# A nanobody against a TenpIN family toxin

The nanobody covers a patch made of the toxin's N-terminal segment, a strand with nonpolar side chains, a neighbouring helix, and a short helical turn that runs into a histidine-bearing loop. The target is a bacterial toxin of the TenpIN family, from a type III toxin-antitoxin system. All structures and binding effects here come from computation, and none has been measured.

Target sequence: MAKIKLHQLTQDFYDEHSHLTEIADKNSNGNLEDKGRGYGVLMIQIKGYQFAIPLRSKMKHKENFPTKVYTQHNKQYRKGLDYTKAIIITDPRFVSHRSFKIPQDEFLKIVNSENRIIQSFEKYVNRYVQAYNTGDENILRRYQFSTLQNYHTELGCVSITNYSEQQTS

Starting nanobody: EVQLLESGGGLVQPGGSLRLSCAASGRTFSINFMAWFRQAPGKERELVSEISVDGNTNYADSVKGRFTISRDNSKNTLYLQMNSLKPEDTAVYYCNARMFLRIGSVDYWGQGTLVTVSS

Computed backbone of the complex, before any changes:
Amino acid sequence: MAKIKLHQLTQDFYDEHSHLTEIADKNSNGNLEDKGRGYGVLMIQIKGYQFAIPLRSKMKHKENFPTKVYTQHNKQYRKGLDYTKAIIITDPRFVSHRSFKIPQDEFLKIVNSENRIIQSFEKYVNRYVQAYNTGDENILRRYQFSTLQNYHTELGCVSITNYSEQQTS
Amino acid sequence: EVQLLESGGGLVQPGGSLRLSCAASGRTFSINFMAWFRQAPGKERELVSEISVDGNTNYADSVKGRFTISRDNSKNTLYLQMNSLKPEDTAVYYCNARMFLRIGSVDYWGQGTLVTVSS
Repeated sequence: MAKIKLHQLTQDFYDEHSHLTEIADKNSNGNLEDKGRGYGVLMIQIKGYQFAIPLRSKMKHKENFPTKVYTQHNKQYRKGLDYTKAIIITDPRFVSHRSFKIPQDEFLKIVNSENRIIQSFEKYVNRYVQAYNTGDENILRRYQFSTLQNYHTELGCVSITNYSEQQTS
Repeated sequence: EVQLLESGGGLVQPGGSLRLSCAASGRTFSINFMAWFRQAPGKERELVSEISVDGNTNYADSVKGRFTISRDNSKNTLYLQMNSLKPEDTAVYYCNARMFLRIGSVDYWGQGTLVTVSS
């Protein structure tokens, strides 16, 4: 049986990837333990690539796996795995060997939902690829803040022009 | 399940060399990364070097140019060649193997081998 373990990304990751779309925290400066600049991640494999899905708080969107839903100042927020900020990891030096700890009740929600997380994240990724390949601008607009925009090659995205030519043949 | 067994530790004079080995057994075909860590008395365990299945390596600054990590995939064995040893290298050295799964990851640790650098 698989053991779920949460990780933290290393400083080297943030130093080398701050230029990519939607990956870096606006306040990232190289401190991995500072809130808002270093997150715990869950590693998951989709399409043969290793993704790191960050744990984030104060999410208002629905493209996540929530570990907690809470109210602050009369607004509802989600805390959990943020699918919109998932990143592909290809180098072991970017994933810390230290375990990232979260409250046990939140951790147990992840452990008890492995299949649901795999299926929902895979669906999130596949929806983007399909929307890109068909030029569905309504769906693509929903991904405007997604890190998946960095990974067209890895995801096998095909330009709308090439897709249209395949459809006419 | 993976089992790791370190060997090659011992007492050596400053400037000397040692070669550590880590034999892996069990479900070794799923190992994505292997690493050497060390822990000196009273200190936290720290990464020394790591190597991916495709041969990419990384080293702690304190050991660059002196230590070389290598992996023999046919024998499922990880090596650490330690040259120009210093008293500061005195520690218990641990082998680590990490597997990334469909979801999550697993780390395996050996029992450690003691390296003492003393005149």

Residues are numbered sequentially along each chain, without an antibody numbering scheme. Every swap is in the binder, and each variant is built on and compared with the reference, the best design up to that point.

## The target strand and the Pro92–His97 stretch

Judged against the starting design, the G104A variant's predicted hold on the target is far looser. The binder's Gly104, in CDR3, makes a backbone-to-backbone hydrogen bond with target Met43, and with alanine no reliable pose emerges. The close approach may leave no room for a methyl group, or the loop may need a conformation that favors glycine.

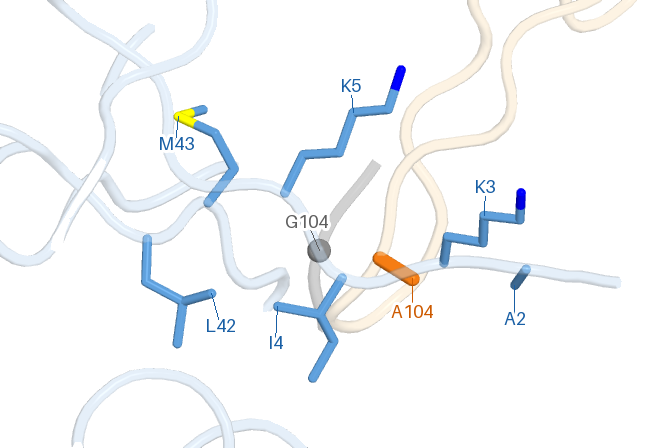
G104A near target Ile4, Leu42 and Met43, with the old side chain gray, the new one orange and target residues blue. Each close-up shows one of several predicted models, with close polar atoms joined by dashes; the text counts only contacts that most of the models share.

Once F33G is made, the predicted interaction is strengthened. The CDR1 ring of Phe33 rests on target Pro92, whereas glycine makes no lasting contact. The binder's Phe100 now reaches Pro92, its Arg98 hydrogen-bonds to that proline's backbone, and its Glu50 lies against target Arg93. Removing the ring plausibly lets these neighbours settle closer. This variant becomes the reference.

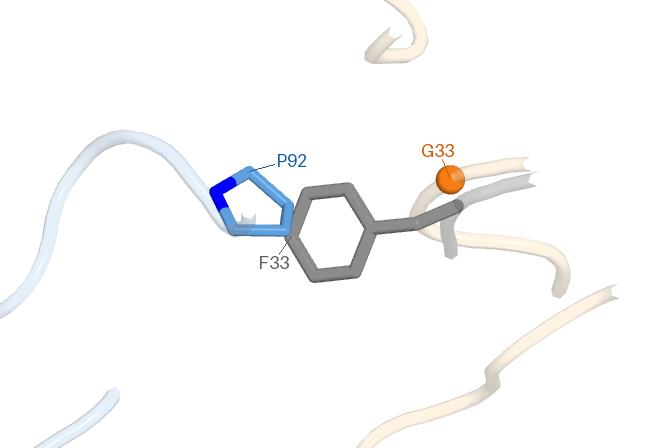
F33G beside target Pro92.

With R98M, the binder is predicted to perform like the reference. Its CDR3 Arg98 hydrogen-bonds to the backbone of target Pro92, Val95 and Ser96; methionine instead lies against target His7 and His97. Binder Ala35 and Glu50 gain contacts with His97, while others around target Asp91 to Arg93 disappear. The gains and losses seem to balance, and the swap is not kept.

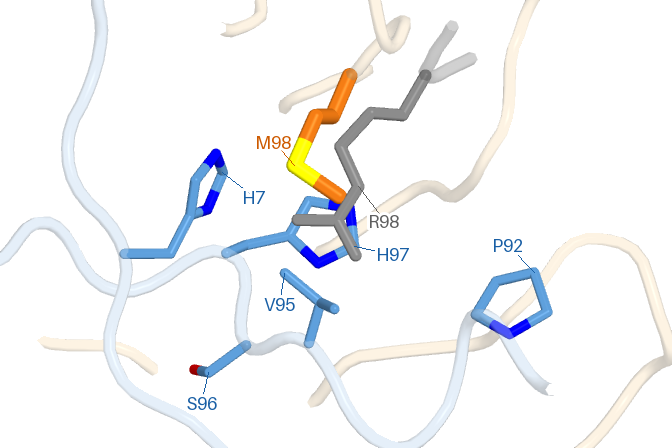
R98M with target His7, Pro92, Val95, Ser96 and His97.

## CDR3 along the N-terminal segment and strand

The binder carrying D107G falls far below the reference in predicted binding. Its Asp107 forms a salt bridge with target Lys5, and the glycine variant has no dependable pose. The charge pair may anchor this end of CDR3, though added flexibility could also hurt.

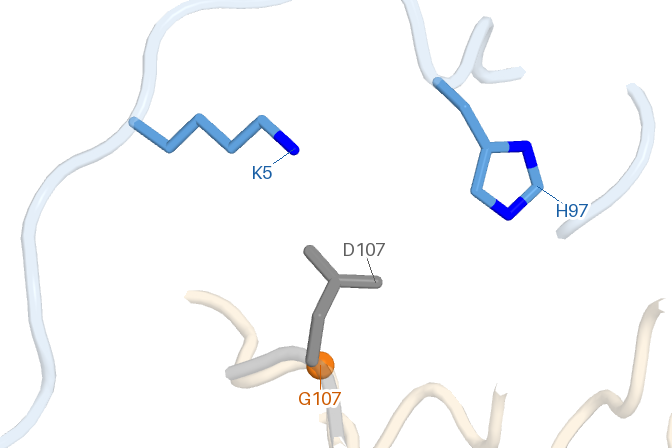
D107G, laid onto the earlier design's pose, with target Lys5 and His97.

The S105T and V106A variant's computed hold is neither firmer nor looser than the reference's. Threonine keeps the hydrogen bond from binder Ser105 to target His7 and adds some packing there. Alanine only grazes target Met1 and Ala2, where Val106 rested on Ala2. Preserving the hydroxyl may explain the tolerance; neither swap is kept.

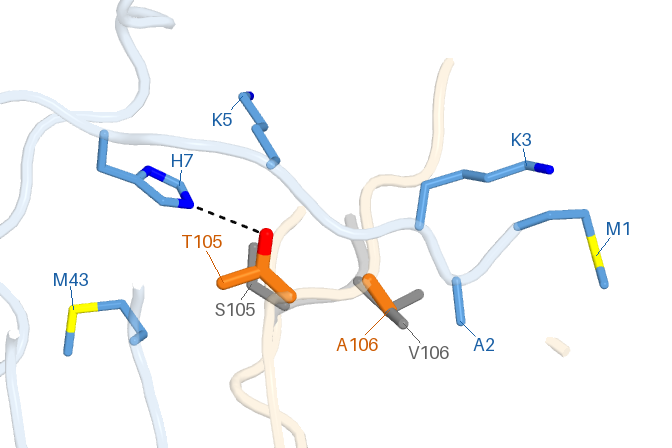
S105T and V106A near target Met1, Ala2 and His7.

Once F100N is made, the modelled interaction is severely undermined. The binder's Phe100 spans target Met43, Gln50, Pro92 and Val95, and with asparagine the complex cannot be placed with confidence. A small polar amide is probably a poor cover for this mostly nonpolar patch.

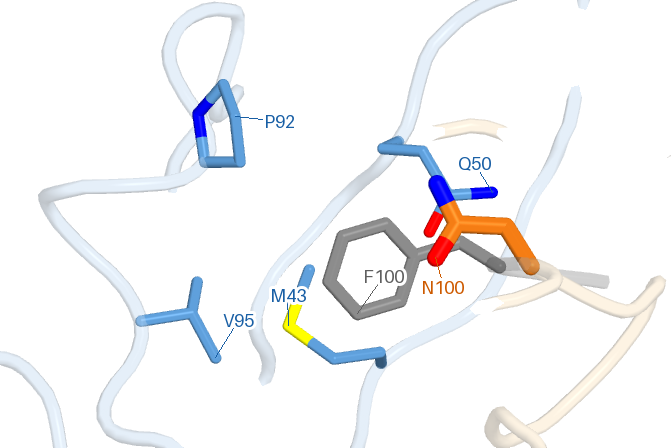
F100N with target Met43, Gln50, Pro92 and Val95.

With S105Y and V106D, the binder is predicted to underperform the reference by a wide margin. Tyrosine lies against target His7 without serine's hydrogen bond, and aspartate only brushes target Ala2. Binder Asp107 also loses its salt bridge to Lys5, and Phe100 its contact with Val95. The bulky ring, the new charge or both may displace the loop.

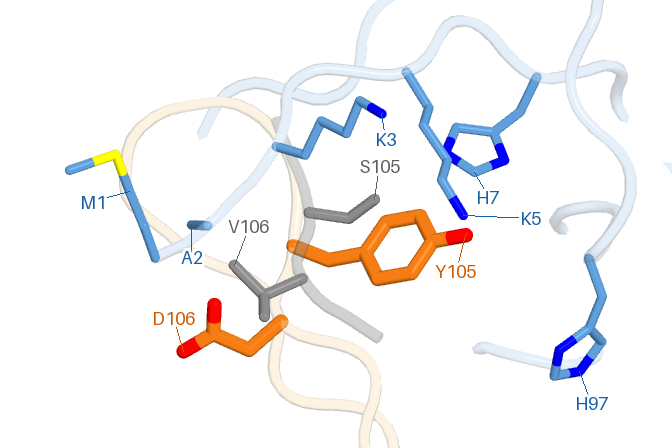
S105Y and V106D near target Ala2, Lys5 and His7.

The binder carrying F100G and V106I is computed to bind far more weakly than the reference. No trustworthy pose remains to show what isoleucine does near target Ala2. Glycine removes the ring covering target Met43 and Val95, a likely cause given F100N, but the two swaps are not separated.

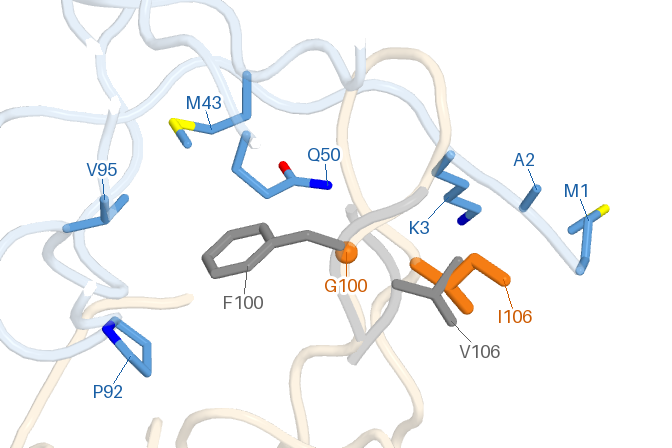
F100G and V106I with target Ala2, Met43, Gln50, Pro92 and Val95.

## CDR2 and the flanks of CDR3

Against the reference, the E50D and V106D variant's predicted hold is looser. In CDR2, Glu50 lies against target Arg93, while the shorter aspartate only skims Arg93 and His97. Binder positions 106 and 101 both lose their contact with target Ala2. Shorter reach at one site and a charge replacing a nonpolar contact at the other could each contribute.

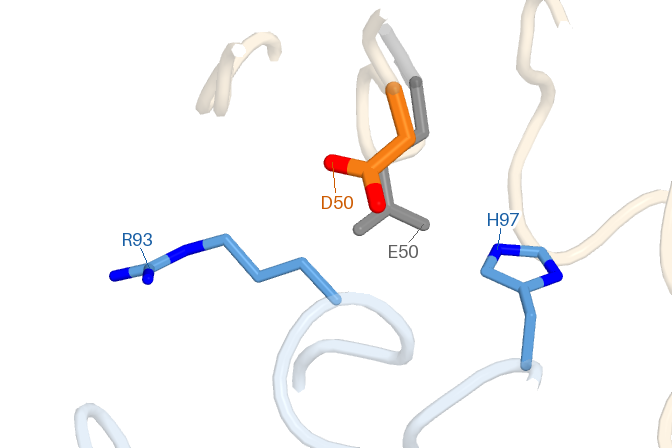
E50D with target Arg93 and His97.

Once D54G is made, the computed interaction is preserved. Neither residue at this CDR2 position touches the target consistently. Binder Asn32 gains target Pro92, and the backbone at binder positions 33 and 34 bonds to His97, but Glu50, Asn56 and Phe100 lose contacts around target Asp91 to Arg93. This looks like an even trade, and the reference stays.

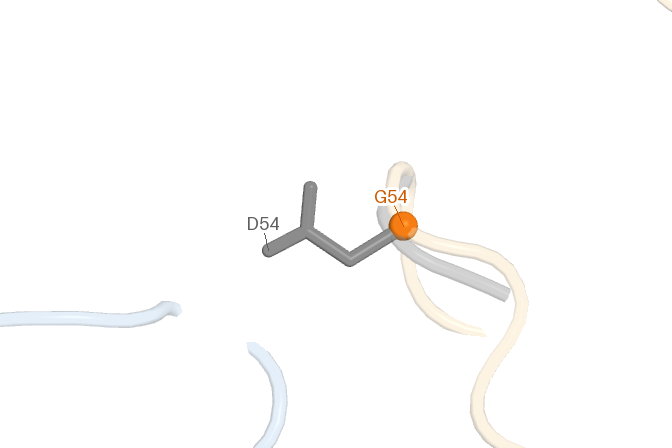
D54G, with the old binder laid onto the new pose and no target residue near enough to draw.

With F100W, the binder is predicted to underperform the reference. Tryptophan still covers target Met43, Gln50 and Val95 but misses Pro92, and binder Arg98 loses its hydrogen bond to that proline's backbone. Aromatic character appears to preserve the pose, while the larger ring fits less well.

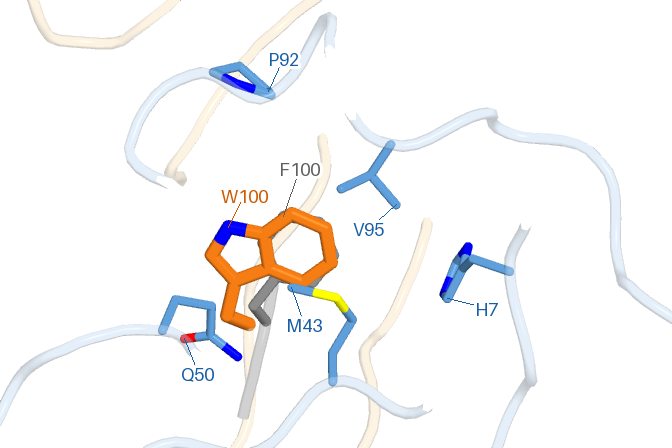
F100W with target Met43, Gln50, Pro92 and Val95.

The binder carrying R102I trails the reference in modelled binding. Isoleucine retains this CDR3 position's backbone pairing with target Gln45 and its packing on Ile118. It cannot make arginine's salt bridge to target Glu122 or its additional hydrogen bond to the Gln45 backbone, which probably accounts for the drop.

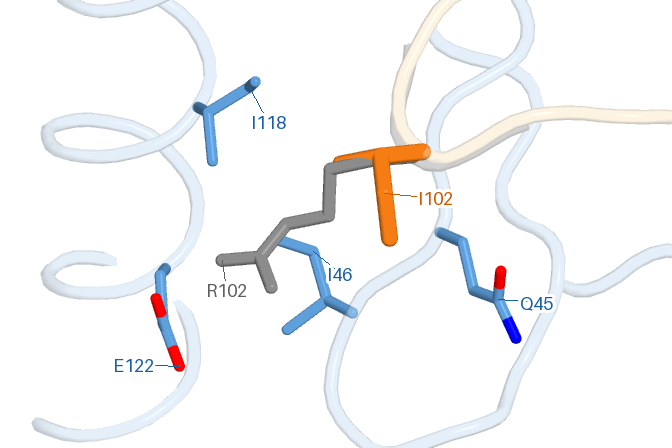
R102I with target Gln45, Ile118 and Glu122.

## The target's His97 loop and the face beside its strand

The R98K and F100Y variant's predicted hold is far looser than the reference's. Lysine keeps the charge of binder Arg98 but loses its backbone-directed hydrogen bonds, only grazing target Val95, Ser96 and His97. Tyrosine keeps target Met43 and Gln50 but loses Pro92 and Val95. A new salt bridge from binder Glu44 to the target's Arg98 evidently does not compensate, and either swap could be responsible.

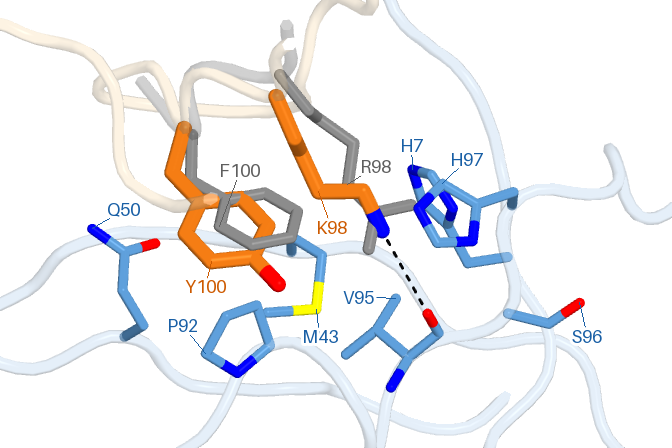
R98K and F100Y with target Met43, Gln50, Pro92, Val95, Ser96 and His97.

Once R98M and M99E are made together, the modelled interaction is strengthened. Met98 again trades arginine's hydrogen bonds for packing on target His7 and His97. Binder Met34 and Ala35 also engage His97, and framework Leu47 meets the target's Arg98, while contacts with Ala2, Asp91 and Arg93 are lost. Since R98M alone is neutral, M99E seems to make the difference, at least alongside Met98. The contacts do not say why, as neither residue at position 99 steadily touches the target. Both swaps enter the reference.

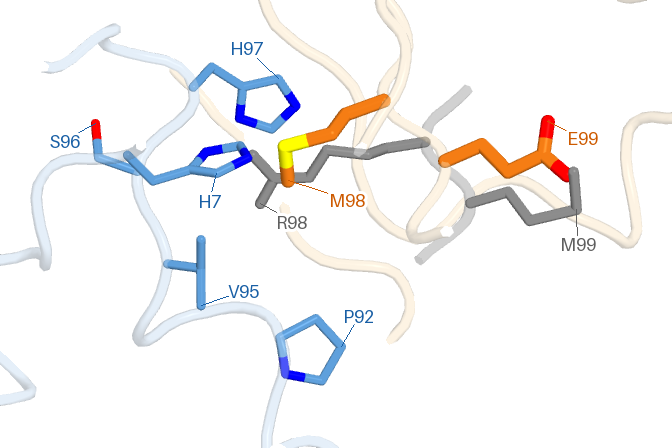
R98M and M99E near target His7, Val95, Ser96 and His97.

With I103T, the binder is predicted to underperform this new reference. Its CDR3 Ile103 nestles between strand and helix, against target Leu42, Ile44, Glu114, Ile117 and Ile118. Threonine picks up target Ile4 but loses Ile44 and Ile117, suggesting that a smaller, polar side chain fills this greasy hollow less well.

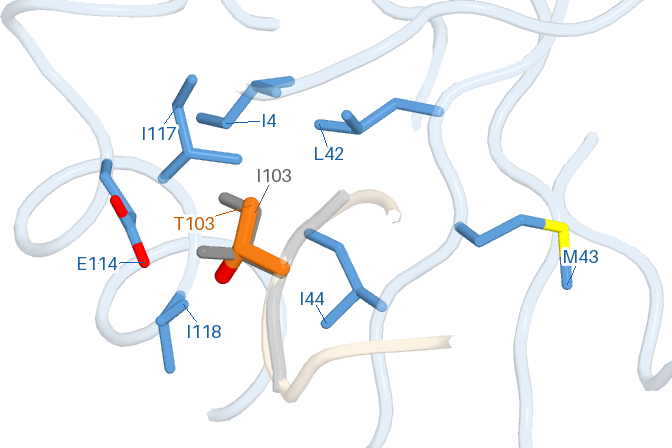
I103T among target Ile4, Leu42, Ile44, Glu114, Ile117 and Ile118.

## The Asp91–His97 stretch and the strand edge

The binder carrying D54G and N56S outperforms the reference in predicted binding. In the reference, binder Asp54 now sits near target Asp91, and glycine removes that like-charge pairing. Serine at CDR2 position 56 rests on target Arg93, as asparagine did. Relief of repulsion is plausible, and would fit D54G being neutral earlier, when that pairing was not seen. Neither swap is isolated on this background, however. Both are carried forward.

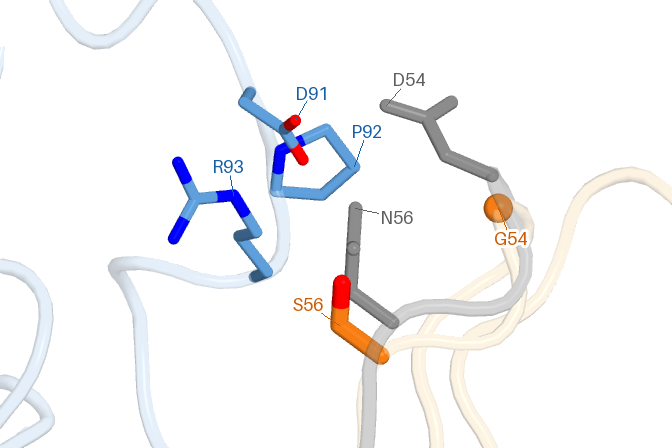
N56S and D54G near target Asp91, Pro92 and Arg93.

Judged against that reference, the E50Q and N96T variant's computed hold is far looser. Binder Glu50 hydrogen-bonds to target Ser96 and the His97 backbone, and binder Asn96, at the base of CDR3, bonds to His97. The variant yields no reliable pose. Neutralizing one side chain and reshaping the other may break this network, but their shares are unknown.

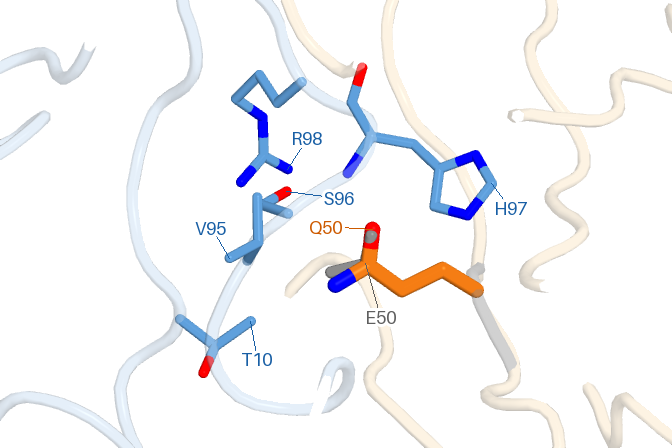
E50Q, laid onto the earlier design's pose, with target Ser96, His97 and Arg98.

Once G33R and G104A are made, the predicted interaction is badly undermined. Binder Gly33 only brushes target His97, Gly104 pairs with the Met43 backbone, and the variant has no credible pose. G104A alone already had this effect on the starting design, so little can be concluded about arginine at position 33.

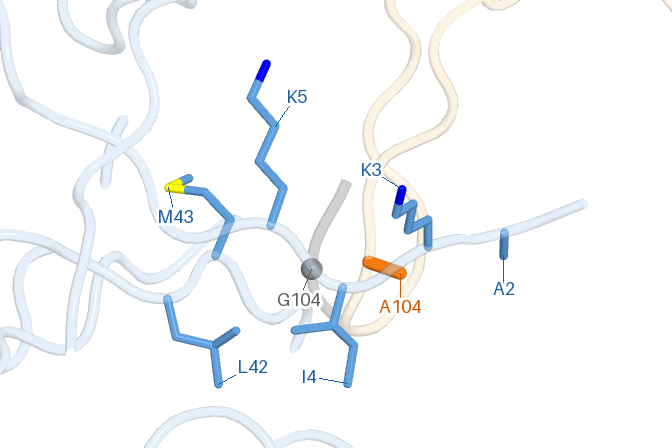
G104A near target Ile4, Leu42 and Met43.

## What this surface asks of a binder

The best design overall carries F33G, D54G, N56S, R98M and M99E. It is predicted to bind far better than the start, with a confidently modelled interface.

Its sequence: EVQLLESGGGLVQPGGSLRLSCAASGRTFSINGMAWFRQAPGKERELVSEISVGGSTNYADSVKGRFTISRDNSKNTLYLQMNSLKPEDTAVYYCNAMEFLRIGSVDYWGQGTLVTVSS

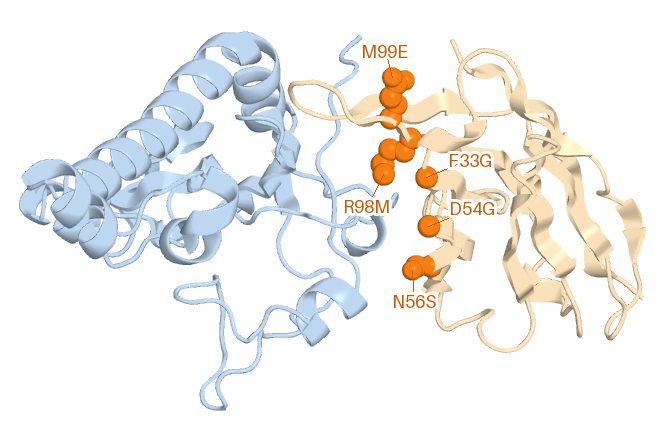
The whole final complex, with the target pale blue, the binder pale orange and side chains that differ from the start as orange spheres.

The predictions favor a CDR3 that pairs its backbone with the target strand, using glycine at binder position 104. Around it they favor phenylalanine at 100 over target Met43 and Val95, isoleucine at 103 between strand and helix, arginine at 102 for target Glu122, and aspartate at 107 for target Lys5. A small hydroxyl side chain at 105 suits target His7.

Around target His97, the favored arrangement is glycine at binder position 33, Met98 accompanied by Glu99, and the hydrogen bonds of Glu50 and Asn96, although those two are never changed alone. Near target Asp91 and Arg93, the favored pair is the small, uncharged Gly54 and Ser56.

The predictions argue against even a methyl group at binder position 104, a polar or oversized replacement at 100, a smaller polar residue at 103, and the loss of either CDR3 salt bridge. Aspartate at 106 and an acid close to target Asp91 are also suspect, though that evidence comes only from paired swaps.